Researcher: The target is the H/ACA RNA-protein complex protein Gar1 from Candidatus Marsarchaeota group 2: MRKLGKVLHYSKVSKRLIVKSKEADPVRGYVADKTGYIIGKVDEVFGPTGEPYFAIKPYSKIEPTKYLGEEVFLVPYSEQKGETRKGSRKASLRAGRKSSR

The starting nanobody, numbered sequentially along its chain, is: QVQLQESGGGLVQAGGSLRLSCAASGNLNRIGRMGWYRQAPGKERELVAGIFFSGDTNYADSVKGRFTISRDNAKNTVYLQMNSLKPEDTAVYYCAVQLLGYGDDGGSEDYWGQGTQVTVSS

Structure prediction before any mutation:
């Protein structure tokens, strides 16, 4: 797993944890705490190129305010599952193959 | 229902090695992570090692270079190879599985083994 950044904010409207990252590439995946426990997944990446913001959808049993100011980590999706994805977690669908994720 | 069967614990002299196994069975729709935790008497449970569905691993600093986690996906089994054991590694070792849901709520479920005793004598 690789460092994503500290949780800056939890949006009660969108129910997302917001993380500012030094990760320039908008890589998708699961998000884990410092012990490796998976707390949710990347829902959206937005903001400036080079220092993007990550919106994380936490699982319903996760208490989001516990993570304010805490370091979180990215676990990227893997091709080892035999899927056709290649290095991108939000890669465009191939024409005519699948309608959604 | 998920069941976890741990094995491989025991008594070993300092500097020795043990290999723990944890076989998961039952309704294993989507494994996000499997791992090993330990609890020594009078201490809180702590992470030892974990392996994600992706194959990525993470270790507690105290075991890096000595312990190796691996898995056999066909058997839904994880292993912990413990080398250069120290008396400080004495604890009950627990296997844990985190299952992940799909889509909407994306919930997760945690399952724990009963634990296996590892005792390292000086």
């Amino acid at each position: 797993m690789r460092k994503l950044g500290k949780v800056l904010h939890y949006s009660k409207v969108s129910k997302r944890l917001i993380v500012k990252s030094k990760e320039a590439d908008p890589v998708r995946g699961y998000v884990a705490d410092k012990t490796g426990y998976i707390i949710g997944k990347v829902d959206e990446v937005f903001g400036p190129t080079g220092e993007p913001y990550f919106a994380i959808k936490p699982y319903s049993k996760i208490e989001p305010t516990k993570y304010l100011g805490e370091e979180v980590f990215l676990v990227p999706y893997s091709e080892q599952k035999g899927e056709t994805r290649k290095g991108s977690r939000k890669a465009s669908l191939r024409a005519g193959r699948k309608s959604s994720r | 229902q998920v069941q976890l069967q741990e094995s491989g614990g025991g008594l070993v002299q300092a500097g020795g090695s043990l290999r723990l196994s944890c076989a998961a069975s039952g309704n294993l729709n989507r494994i996000g992570r499997m791992g090993w935790y330990r609890q020594a008497p009078g201490k809180e449970r702590e992470l030892v090692a974990g392996i994600f569905f992706s194959g990525d691993t993470n270790y507690a600093d105290s075991v890096k270079g000595r312990f190796t986690i691996s898995r056999d996906n066909a058997k839904n089994t994880v292993y912990l190879q413990m080398n250069s054991l120290k008396p400080e590694d004495t604890a009950v070792y627990y296997c844990a599985v985190q299952l992940l849901g799909y889509g909407d709520d994306g919930g997760s479920e945690d399952y724990w083994g009963q634990g296996t005793q590892v005792t390292v004598s000086s």

Modeller: All structures and binding effects here are computed predictions that would need confirming by experiment.

Researcher: Is predicted binding stronger or weaker with the binder mutations F52R, N58L, L100I and S108V?

Modeller: Far weaker, with no reliable pose. Originally, CDR2's F52 sits against target M1, A32, G36, I38 and V75, and binder N58 contacts target M1 and T35. CDR3's L100 and S108 both rest on target Y59. Arginine may suit the largely nonpolar patch at 52 poorly, but the four effects are inseparable.

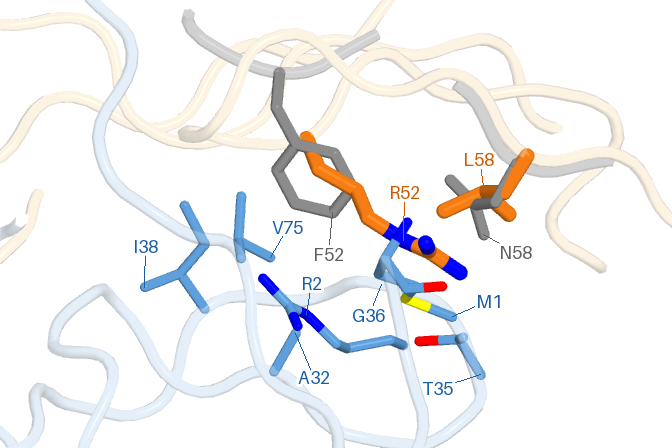
F52R and N58L overlaid on the earlier pose near target M1, T35 and I38, with old side chains gray, new ones orange and target residues blue. Throughout, dashed lines are the polar contacts of just the one model drawn; the text goes by what most predictions agree on, which may be fewer bonds.

Researcher: Should F52D alone be considered a gain-of-binding variant?

Modeller: No, it is predicted to lose binding heavily, and no convincing complex emerges. Aspartate probably sacrifices the ring's packing while putting a water-loving charge beside target M1, I38 and V75.

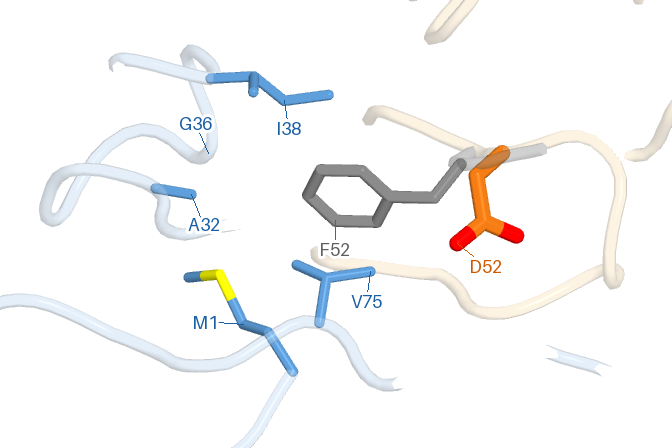
F52D overlaid on the earlier pose beside target M1, I38 and V75.

Researcher: G32R in CDR1: good idea or bad idea for binding?

Modeller: Bad idea; predicted binding drops sharply. The glycine only grazes target I38, and the variant cannot be placed with confidence. There may be too little room for a long side chain.

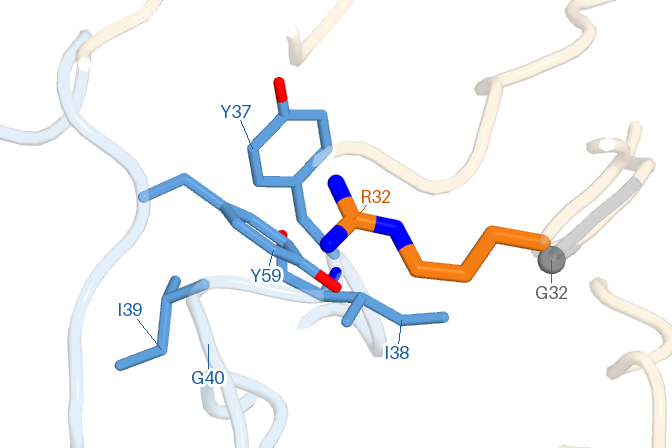
G32R overlaid on the earlier pose near target Y37, I38 and Y59.

Researcher: True or false: compared with the starting design, Q98N changes binding very little.

Modeller: False; modelled binding deteriorates greatly, leaving no dependable pose. CDR3's Q98 lies against target Y37 and I38 and hydrogen-bonds to the latter's backbone. Asparagine keeps the amide but is one carbon shorter, so reach seems to matter.

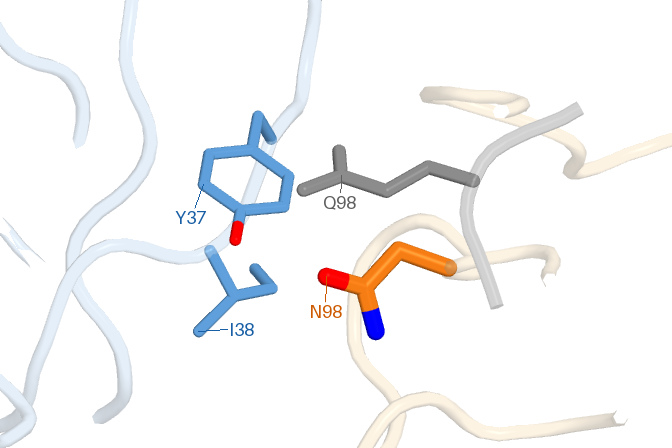
Q98N beside target Y37 and I38.

Researcher: Rate F53W, L100I, D104P and G106N together as positive, negative or null for affinity.

Modeller: Strongly negative, by prediction. In CDR2, W53 keeps target Y30 and exchanges Y77 for V75 and Q80. In CDR3, I100 loses target Y59, P104 loses a faint contact with target K57, and N106 stays peripheral. Lost packing or an altered loop shape could contribute.

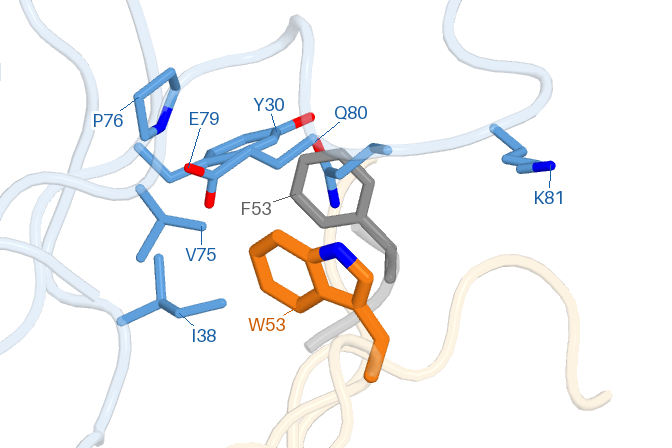
F53W near target Y30, V75 and Q80.

Researcher: Pick the word for binding with F52R and L100W: stronger or weaker?

Modeller: Weaker, by a large predicted margin, and the pose is unresolved. Charge again replaces binder F52, while a bulky ring replaces the leucine lying against target Y30, I38 and Y59. Either could disturb the fit.

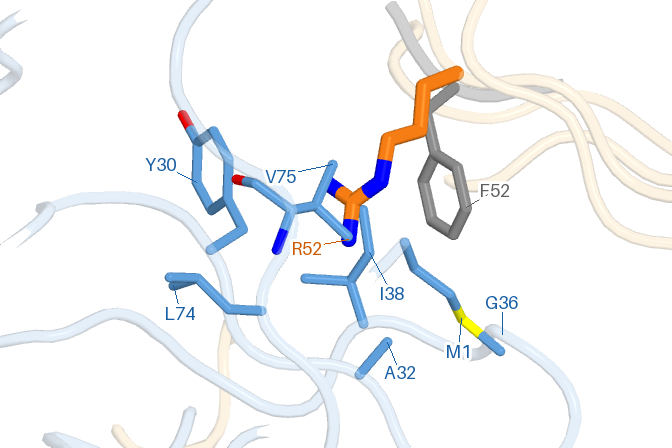
F52R overlaid on the earlier pose near target M1, I38 and V75.

Researcher: Does F52I with G106S count as a gain-of-binding variant?

Modeller: Yes, it gains predicted binding and becomes the current lead. Binder I52 keeps target M1, G36 and V75 but releases A32 and I38, while binder S106 still just brushes target Y59. The pose shifts, and among other exchanges binder R33 gains a hydrogen bond to target T35 and packing against Y37. Isoleucine plausibly preserves the nonpolar character that arginine and aspartate remove, though neither mutation can take sole credit.

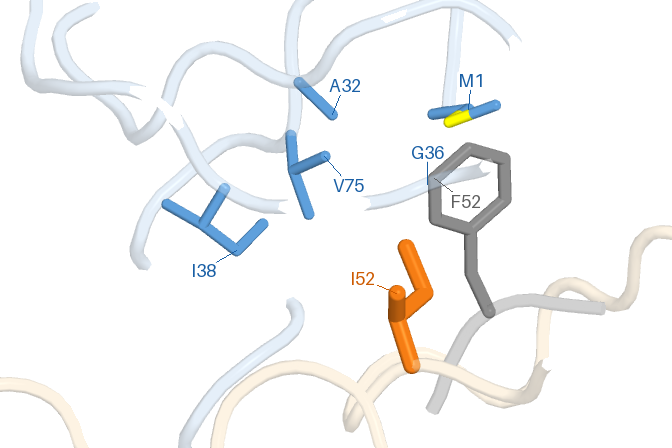
F52I among target M1, A32, G36, I38 and V75.

Researcher: Is G55A with L100E a good or bad idea for binding?

Modeller: Bad; computed binding falls steeply, without a trustworthy pose. CDR2's G55 has no lasting target contact, whereas binder L100 meets target Y30, I38 and Y59. Burying glutamate there is probably costly, although alanine could also strain CDR2.

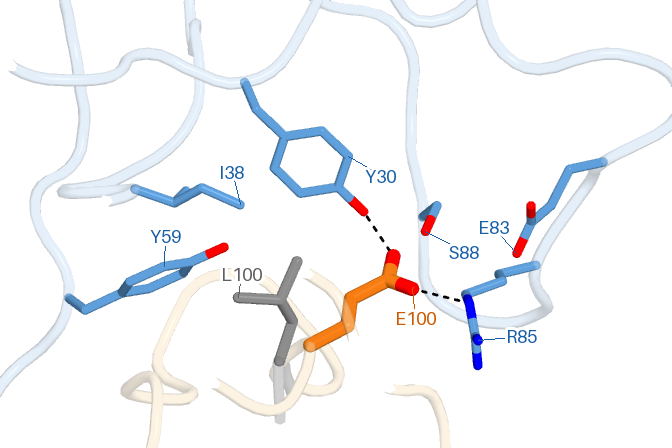
L100E near target Y30, I38 and Y59.

Researcher: True or false: against the current lead, N58Q with D105Q changes binding very little.

Modeller: True in the predictions, so neither is kept. Binder Q58 retains target T35 and reaches M1, but lacks asparagine's hydrogen bond to the target K34 backbone. CDR3's Q105 loses a marginal contact with target K57. These small changes may cancel.

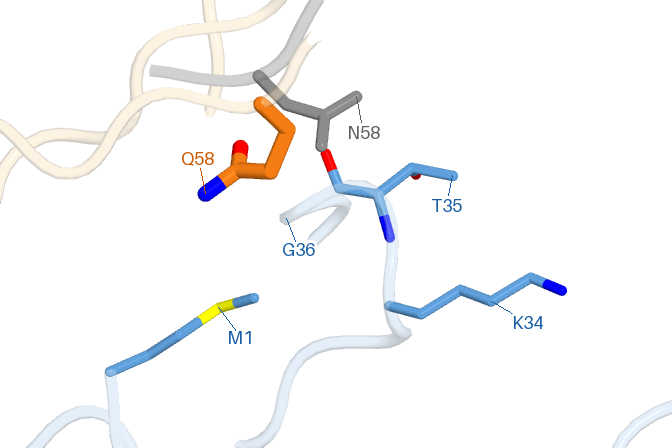
N58Q beside target M1, K34 and T35.

Researcher: How do D56Y and Y102N rate for affinity: positive, negative or null?

Modeller: Null is the expectation. CDR2's Y56 still lies against target M1, adds G36, and moves its hydrogen bond from the backbone of M1 to that of K34. Removing a negative charge near target E79 brings no net benefit in this pair. Binder position 102, in CDR3, stays unengaged.

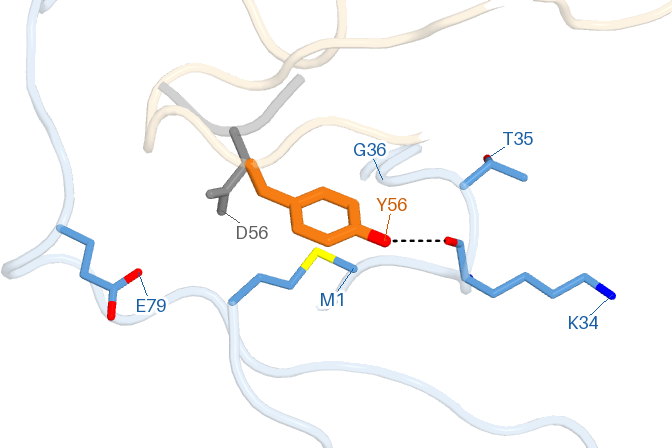
D56Y near target M1, K34, G36 and E79.

Researcher: Stronger or weaker with F53I, L100F, S106V and S108Y?

Modeller: Much weaker, as modelled, with no credible placement. In the current lead, F53 contacts target Y30, V75, E79 and Q80, and the three CDR3 residues all border target Y59. Losing one ring while crowding CDR3 with larger side chains may spoil the fit.

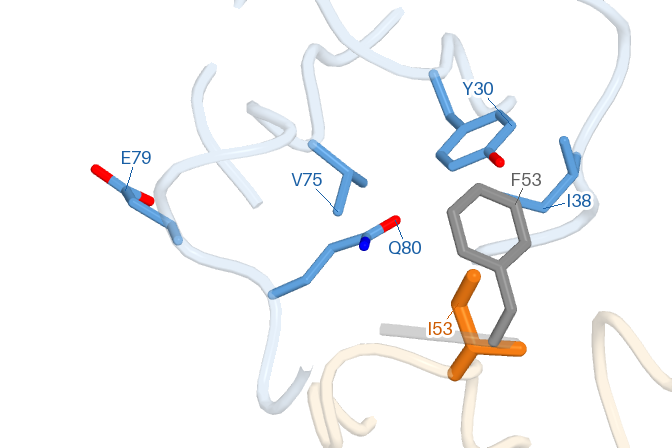
F53I near target Y30, V75, E79 and Q80.

Researcher: Should N29P, G32N, G101N and D104Y together be considered a gain of binding?

Modeller: No, a large loss is predicted. Binder N32 hydrogen-bonds to the target G36 backbone and presses against I38, while the other new residues make no stable contact. The pose moves, separating binder R30 and F53 from target Y30. New local contacts can evidently come with losses elsewhere, though the responsible mutation is unclear.

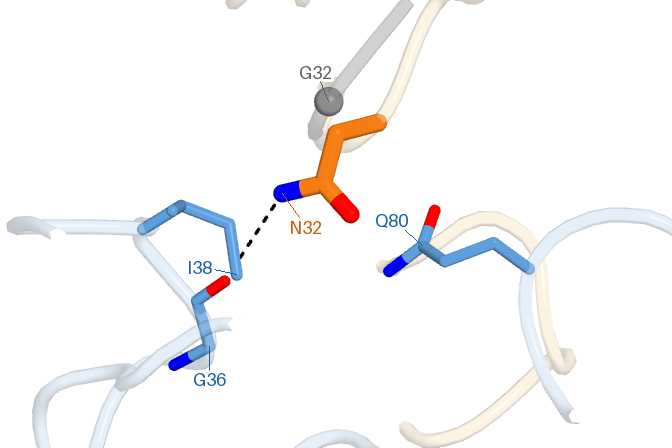
G32N beside target G36, I38 and Q80.

Researcher: Y102L: good idea or bad idea?

Modeller: Neither, really. Predicted binding holds steady, and the current lead stays. Neither side chain engages the target consistently, which probably explains the tolerance.

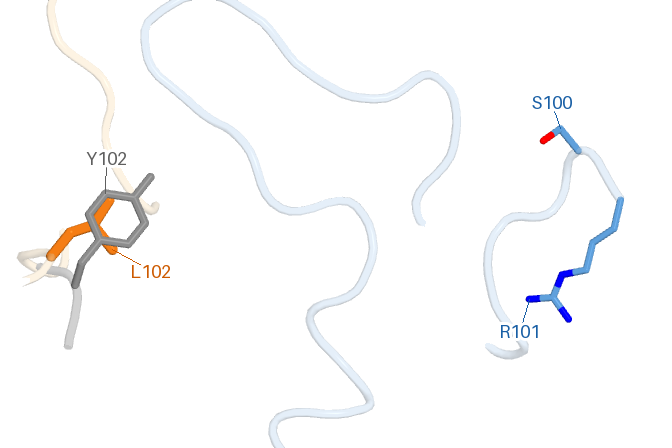
Y102L with target S100 and R101.

Researcher: True or false: combining R33S, N58L, Q98N and D104S changes binding very little.

Modeller: False; computed binding deteriorates severely, and the pose is uncertain. Binder R33, N58 and Q98 supply hydrogen bonds along target K34 to I38, whereas binder D104 has no steady partner. Q98N is already damaging alone in the starting design, so it may suffice here.

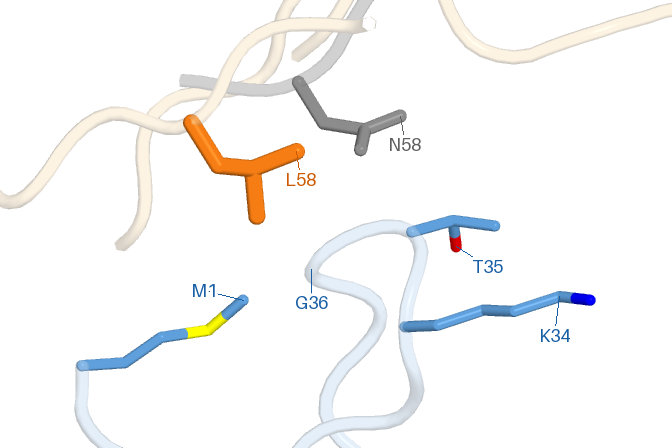
N58L near target M1, K34 and T35.

Researcher: Rate S54T with D56N as positive, negative or null.

Modeller: Null, most likely, for predicted affinity. In CDR2, T54 keeps target E79, and N56 keeps its packing and hydrogen bond with target M1 while shedding its charge. Binder D105 gains a salt bridge to target K57, but binder I52 loses target V75. Neither mutation is carried forward.

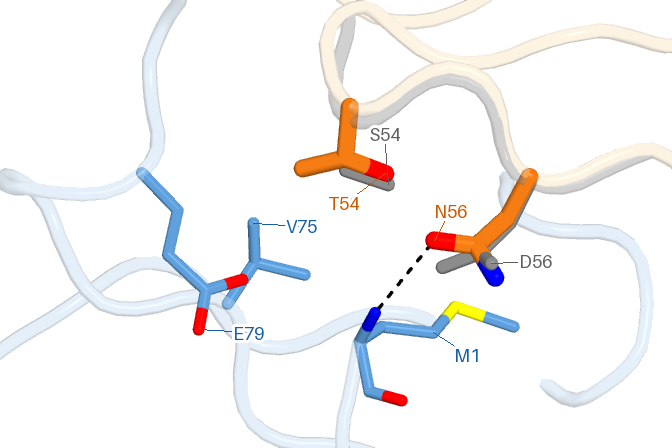
S54T and D56N near target M1, V75 and E79, with the old binder overlaid on the new pose.

Researcher: Which word fits binding for S106H: stronger or weaker?

Modeller: Neither; it is predicted to be about equal. The pose shifts, and a glancing contact with target Y59 becomes one with S60. Neither seems substantial enough to matter.

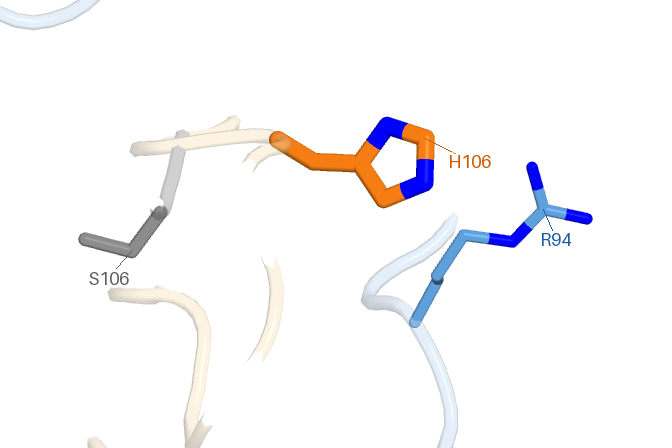
S106H with target R94, the old binder overlaid on the new pose.

Researcher: Is N58W a gain-of-binding variant?

Modeller: Yes, it gains modelled binding and becomes the current lead. Tryptophan gives up the hydrogen bond to the target K34 backbone but stays against T35. Elsewhere, the binder's I31 backbone gains a hydrogen bond to target Q80. The broad ring may cover the threonine better, and here the gain belongs to a single mutation.

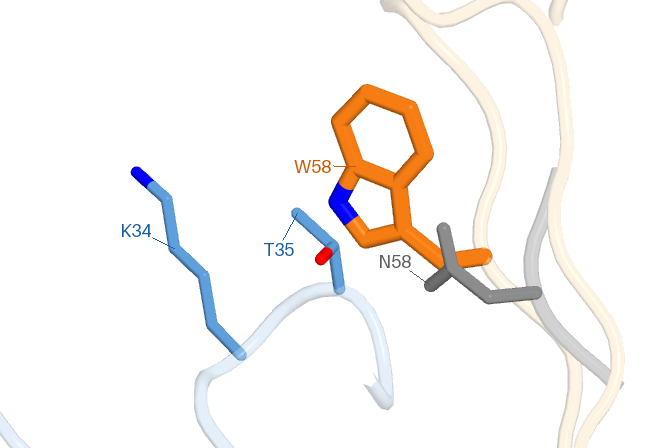
N58W beside target K34 and T35.

Researcher: What about I31V, F53Y, G101R and E109D: good or bad for binding?

Modeller: Good; predicted affinity rises, and all four enter the current lead. Binder Y53 keeps target Q80 and adds K81, leaving Y30, V75 and E79. Binder V31 retains its backbone bond to target Q80, binder D109 only skims target K61, and binder R101 has no steady partner. Binder D56 also no longer sits close to target E79, possibly easing repulsion, but the contacts single out no cause.

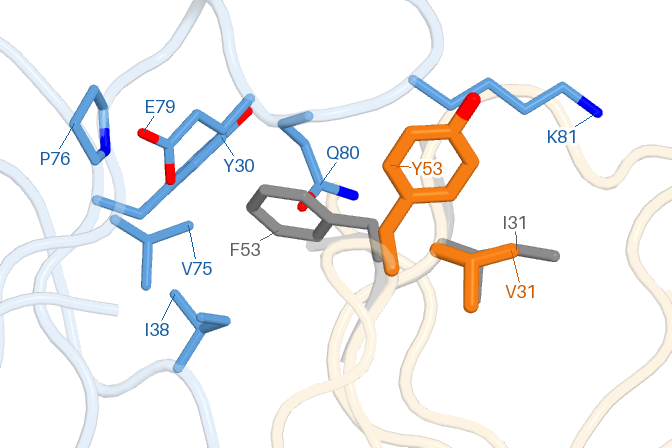
F53Y and I31V near target Y30, Q80 and K81.

Researcher: True or false: R30N, R33I, G103W and S106W leave binding close to that of the current lead.

Modeller: False; predicted binding is far worse. In CDR1, N30 loses the salt bridge to target E83, and I33 keeps its packing but cannot hydrogen-bond through its side chain to target T35. In the shifted pose, CDR3's W106 engages target K57 and S60, while binder W103 finds no lasting partner. The lost arginine interactions may outweigh the additions.

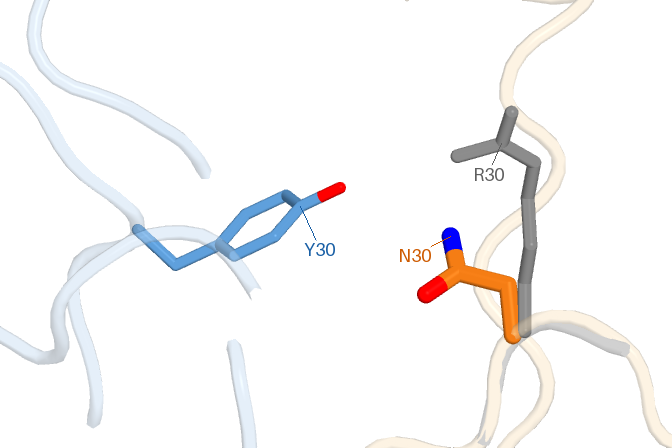
R30N beside target Y30, with the old binder overlaid on the new pose.

Researcher: Which design is best overall?

Modeller: The one carrying I31V, F52I, F53Y, N58W, G101R, G106S and E109D. It has a confidently modelled interface and is predicted to bind far better than the start: QVQLQESGGGLVQAGGSLRLSCAASGNLNRVGRMGWYRQAPGKERELVAGIIYSGDTWYADSVKGRFTISRDNAKNTVYLQMNSLKPEDTAVYYCAVQLLRYGDDSGSDDYWGQGTQVTVSS

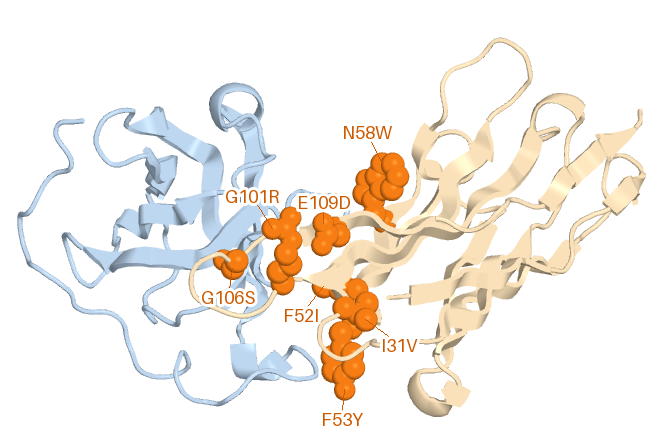
The final complex, with the target pale blue, the binder pale orange and side chains differing from the start as orange spheres.

Researcher: What does this target want from a binder?

Modeller: The predictions favor packing and well-placed hydrogen bonds along target T35 to I38. On the binder, that means glutamine's reach at 98, a nonpolar side chain such as isoleucine at 52, and tryptophan at 58. Binder R33 and L100 also cover this stretch and look worth keeping, although they are only ever mutated alongside other residues.

Around that core, the favored design sets an aromatic residue at 53 against target Q80 and K81, pairs binder R30 with target E83, and holds target K61 through binder S108 and D110. The predictions argue against charge at binder position 52, shortening 98, or replacing the glycine at 32 with something bulky, while the substitutions at the outlying position 102 make little difference.